Scientist: The starting design is a nanobody against an SRPBCC domain-containing protein from Chloroflexota.

Target: MLREGASMKELRTEIEIQATPDKVWQVLTSLDKYPEWNPFIHHAVGKAKVGEKVDITFKSGSKEMTLHCTVVKVEPNKELRWKYHIALPILFSGEHSFIIEQVEGNKIRFIDREIFNGLLVSSQARDIDTNSKQGFEAMDKALKIQAELN

Starting binder: QVQLVESGGGLVQAGGSLRLSCAASGRTFSITVMAWFRQAPGKEREFVAAVYGDDRIFYADSVKGRFTISRDNAKNTVFLQMNSLKPEDTAVYYCAAGVLYYSGGSYTFEDYWGQGTQVTVSS

How does it sit?

Colleague: Structures and outcomes here are all computed, not measured. Numbering is sequential along each chain, not an antibody scheme. The binder's CDR3 runs along a target strand, with its Tyr107 hydrogen bonding backbone to backbone with target Glu64 and Thr66. Binder Phe109 lies against target Met65 and Ile86, while binder Glu110 and Asp111 hydrogen bond to target His68 and His85. CDR1, CDR2 and the framework cover the target's hydrophobic loops, Leu88 to Leu91 and Leu119 to Leu120.

Scientist: What does Y52L+Y101D+T108R do?

Colleague: It is predicted to stabilize the complex and becomes the parent sequence. In CDR2, Leu52 keeps tyrosine's contact with target Leu120 but gives up Leu91. In CDR3, Arg108 rests on target Thr66, where threonine met His68, and position 101 has no lasting contact either way. No single edit can take the credit.

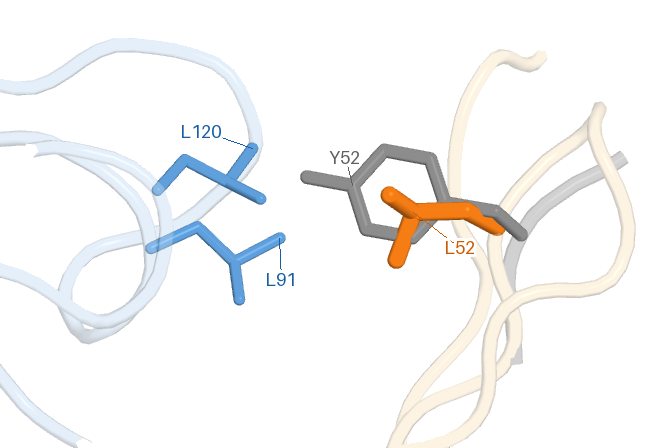
Y52L beside target Leu91 and Leu120, with the old side chain gray, the new one orange and target residues blue. The close-ups each come from a single predicted structure, whose polar contacts are dashed; the text goes by what most predictions agree on, which may be fewer bonds.

Scientist: And A35P+Y107K+R108K?

Colleague: Predicted binding is much weaker, with no reliable placement of the binder. Lys107 would replace an aromatic ring with a positive charge beside target Lys63, and proline could distort the binder's strand at position 35, near target Leu88. Both explanations are inferences.

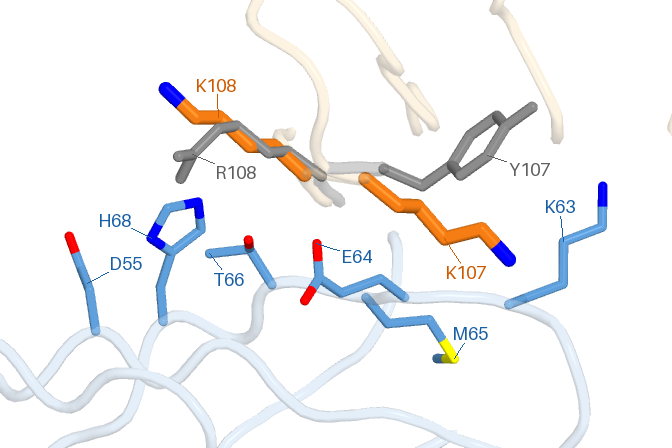
Y107K+R108K with target Lys63 to Thr66 and His68.

Scientist: How about L52V+A96I+G105L+E110D?

Colleague: This is predicted to be very harmful, and the pose is uncertain. In the parent sequence, Ala96 sits against target Leu88 and Gly105 grazes target Glu64, so larger residues may crowd the interface or restrict CDR3. The other edits shorten side chains that reach target Leu120 and His68.

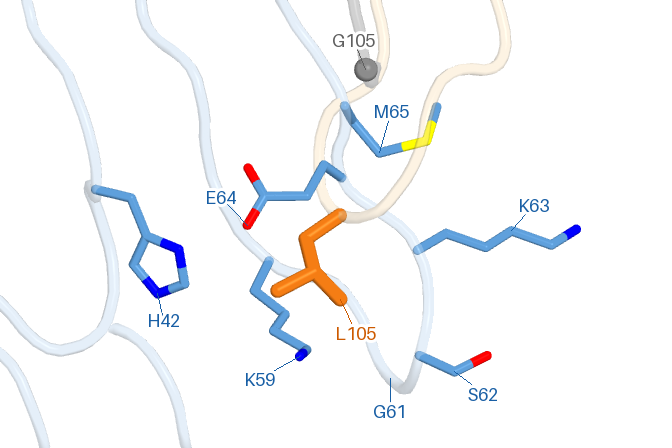
G105L, overlaid on the parent pose, near target Ser62 to Met65.

Scientist: What happens with A96M+S106Y+F109I?

Colleague: It is predicted to destabilize the complex greatly. The binder shifts, and its residue 96 moves from target Leu88 to Leu91. Tyr106 lacks serine's hydrogen bond to target Thr66, while Ile109 leaves target Met65 and Leu67, keeping Ile86 and reaching Leu120. New contacts, including a hydrogen bond from binder Arg56 to target Ser122, apparently cannot compensate.

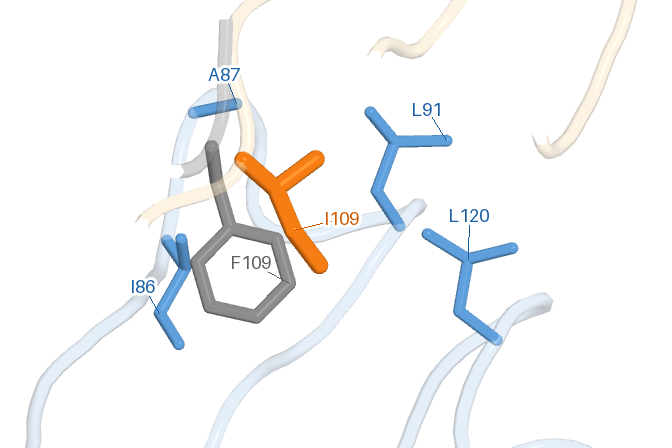
F109I, with the old binder overlaid on the new pose, among target Ile86, Ala87, Leu91 and Leu120.

Scientist: And the candidate with F58W+Y107F+E110D+D111N?

Colleague: Predicted binding is weaker, though the contacts hardly explain why. Binder Trp58 and Phe107 keep their partners, the hydrogen bonds to target His68 and His85 persist, and Asn111 adds one to the backbone of target Ala87. Looser packing against those histidines might matter, as might binder Val33 losing target Ala87.

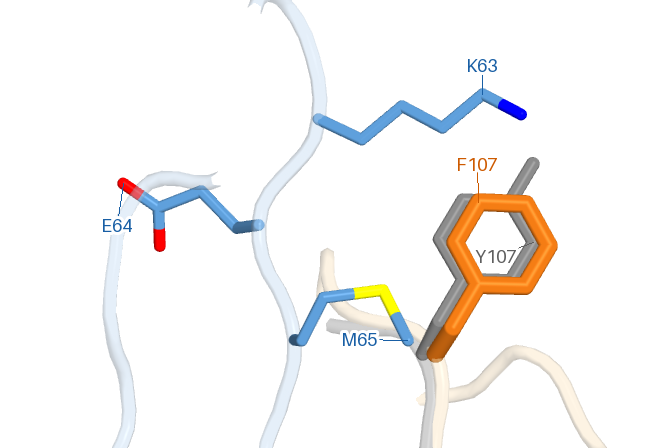
Y107F beside target Lys63, Glu64 and Met65.

Scientist: What about A35S+R56I+G98F+F109S?

Colleague: That is predicted to be severely harmful, leaving no trustworthy pose. Serine probably cannot fill the space binder Phe109 occupies among target Met65, Leu67 and Ile86. A ring replacing binder Gly98 could also crowd target Leu88.

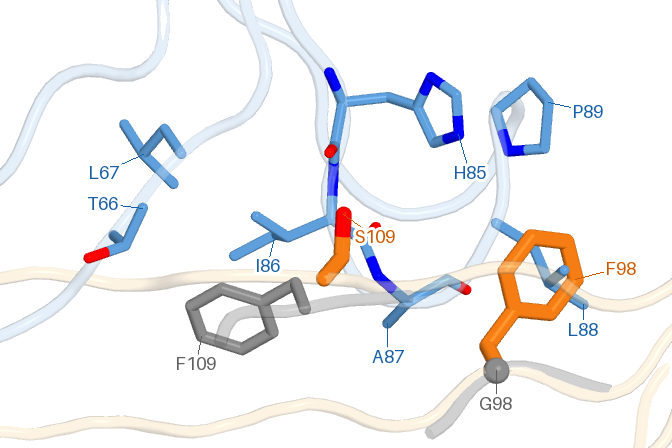
F109S+G98F, overlaid on the parent pose, near target Leu67 and His85 to Pro89.

Scientist: How does F29S+F109Y fare?

Colleague: Predicted binding is stronger, so both edits carry forward. Tyr109 keeps a ring against target Met65 and Ile86 but loses Leu67. Position 29, in CDR1, makes no persistent contact before or after, so the contacts leave this gain unexplained.

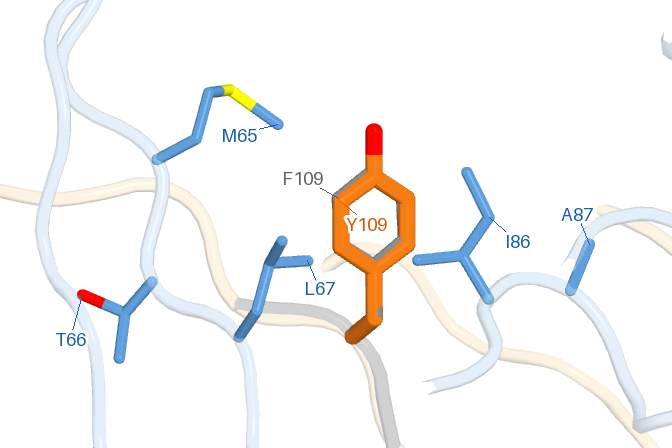
F109Y with target Met65 to Leu67, Ile86 and Ala87.

Scientist: What comes of T32I+D54P+L100R+Y109F?

Colleague: It is predicted to be helpful and becomes the parent sequence. In CDR1, Ile32 gains a nonpolar contact with target Ala87, and the restored Phe109 regains target Leu67. These may outweigh contacts lost elsewhere, such as binder Phe58 with target Leu120. Binder Pro54 and Arg100 have no regular target partner, though they could influence loop shape.

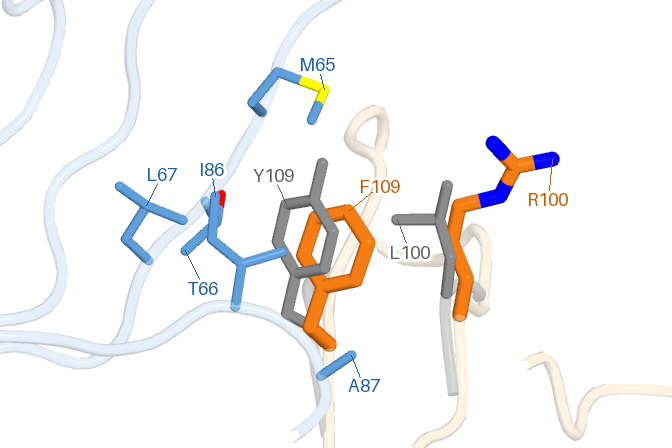
Y109F+L100R with target Met65 to Leu67, Ile86 and Ala87.

Scientist: And L52I+R108L+F109I+D111W?

Colleague: Predicted binding is far weaker, and the binder cannot be placed with confidence. Trp111 puts a bulky ring where aspartate hydrogen bonds to target His85, while Ile109 removes the ring beside target Ile86. Either could upset the fit of CDR3.

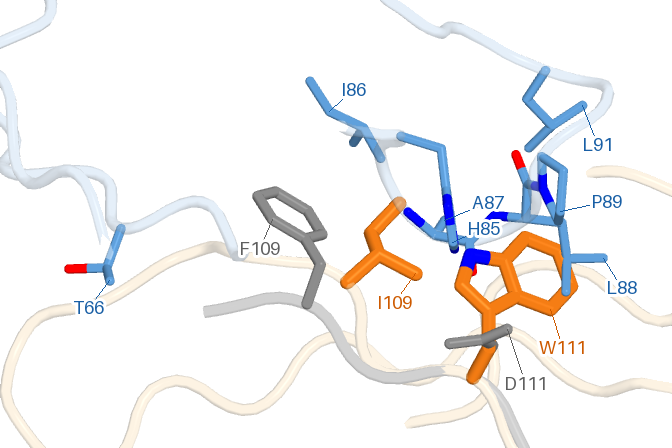
F109I+D111W, overlaid on the parent pose, near target His85 to Pro89.

Scientist: What does V33K+G105W do?

Colleague: It is predicted to destabilize the complex severely, with no dependable pose. Binder Val33 nestles against target Leu88 and Leu91, so lysine would probably bury a charge among hydrophobic groups. Replacing Gly105 may also cost CDR3 a backbone shape that glycine allows.

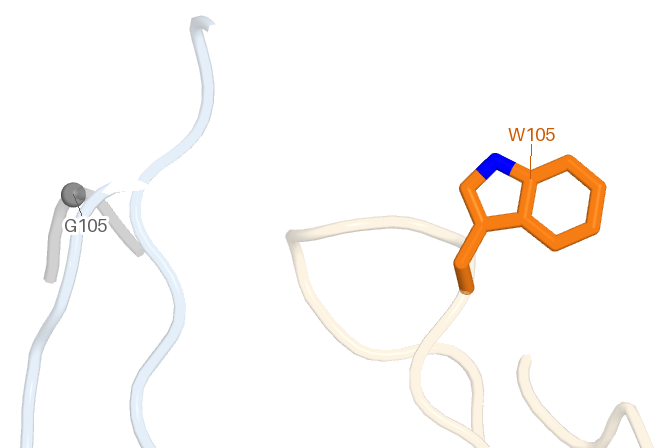
G105W, overlaid on the parent pose, with no target residue near enough to draw.

Scientist: How about R56S+F58L+G98T+S106T?

Colleague: This candidate is predicted to be harmful. Thr106 adds hydrogen bonds to the target backbone from Glu64 to Thr66, and Thr98 bonds to that of target Leu88. However, binder Ile32 loses target Ala87, binder Val33 loses target Leu91, and position 58 trades target Leu119 for Leu120. Extra hydrogen bonds may not repay rearranged hydrophobic packing.

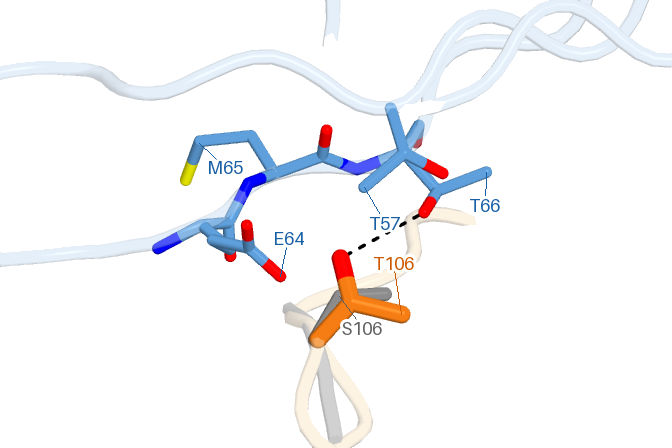
S106T beside target Glu64, Met65 and Thr66.

Scientist: And Y107E+F109L?

Colleague: Predicted binding is weaker. Glu107 keeps the backbone pairing and forms a salt bridge with target Lys63, but loses tyrosine's packing against Met65. Leu109 gains a backbone hydrogen bond with target Ala87 while losing Leu67. The rings' broad surfaces seem worth more than the new polar contacts.

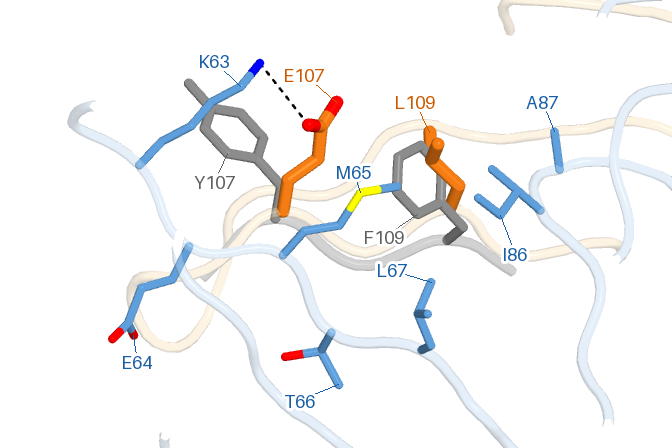
Y107E+F109L with target Lys63 to Leu67, Ile86 and Ala87.

Scientist: What happens with S106T+Y107R+R108Y+F109W?

Colleague: It is predicted to be harmless but no improvement, so the parent sequence stays. Trp109 keeps phenylalanine's partners and adds target Ala87. Arg107 retains the backbone pairing and target Met65, though its charge sits near target Lys63. Thr106 hydrogen bonds to target Glu64 instead of Thr66, which binder Tyr108 only brushes. Gains and losses may cancel.

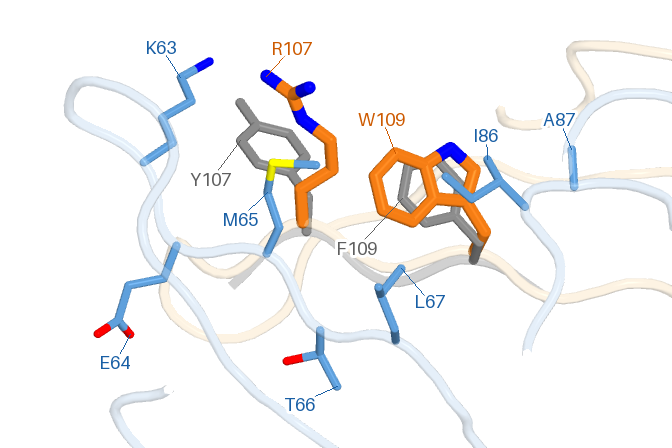
Y107R+F109W with target Lys63 to Leu67, Ile86 and Ala87.

Scientist: How does L52K+F58T fare?

Colleague: The pair is predicted to destabilize the complex. These CDR2 positions still touch target Leu120 and Leu119, respectively, but a charged lysine and a small polar threonine probably suit those leucines less well.

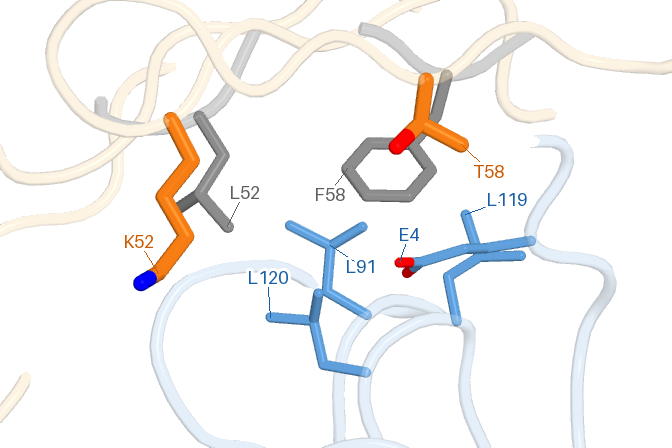
L52K+F58T with target Glu4, Leu91, Leu119 and Leu120.

Scientist: And A35V+A97V+G98W+Y107T?

Colleague: Predicted binding is much weaker, and no convincing pose emerges. Binder Ala35, Ala97 and Gly98 all lie just within reach of target Leu88, so enlarging them may deny it room. Thr107 also removes the ring lying along target Lys63 and Met65.

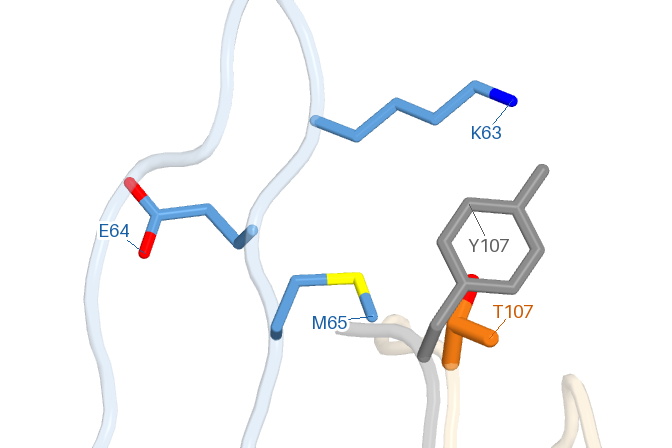
Y107T, overlaid on the parent pose, beside target Lys63, Glu64 and Met65.

Scientist: Which design comes out best overall?

Colleague: The one carrying F29S+T32I+Y52L+D54P+L100R+Y101D+T108R, with Phe109 as at the start. Its predicted binding is far stronger than the starting design's, and its interface is modelled with confidence.

Final binder: QVQLVESGGGLVQAGGSLRLSCAASGRTSSIIVMAWFRQAPGKEREFVAAVLGPDRIFYADSVKGRFTISRDNAKNTVFLQMNSLKPEDTAVYYCAAGVRDYSGGSYRFEDYWGQGTQVTVSS

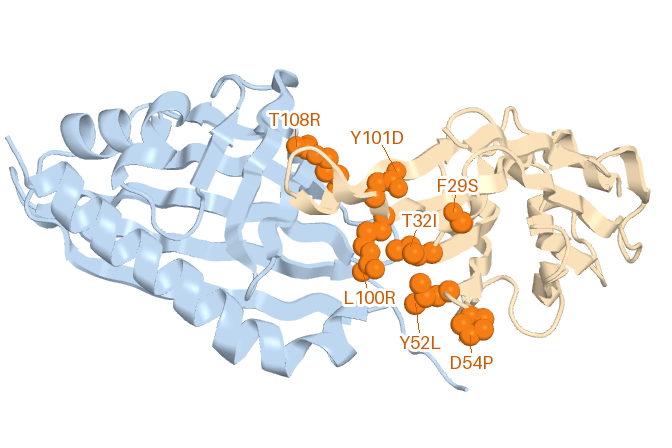
The final complex, with the target pale blue, the binder pale orange and side chains that differ from the start as orange spheres.

Scientist: So what does this target want from a binder?

Colleague: The edits come in groups, so preferences at single positions are inferred. The predictions favor a CDR3 paired with the target's Glu64 to Thr66 backbone, with a side chain at binder position 107, such as tyrosine, that covers target Met65. They favor an aromatic residue at binder position 109, against target Met65 and Ile86, and keeping binder Ser106, Glu110 and Asp111 for hydrogen bonds to target Thr66, His68 and His85.

Over the target's hydrophobic loops, they favor nonpolar binder residues: Ile32, Val33, Leu52 and Phe58, supported by framework Phe37, Phe47 and Trp113. Binder positions 35 and 96 to 98 seem best left small around target Leu88, and 105 left as glycine. The predictions argue against placing charge on the target's leucines or giving up hydrophobic packing for extra polar bonds.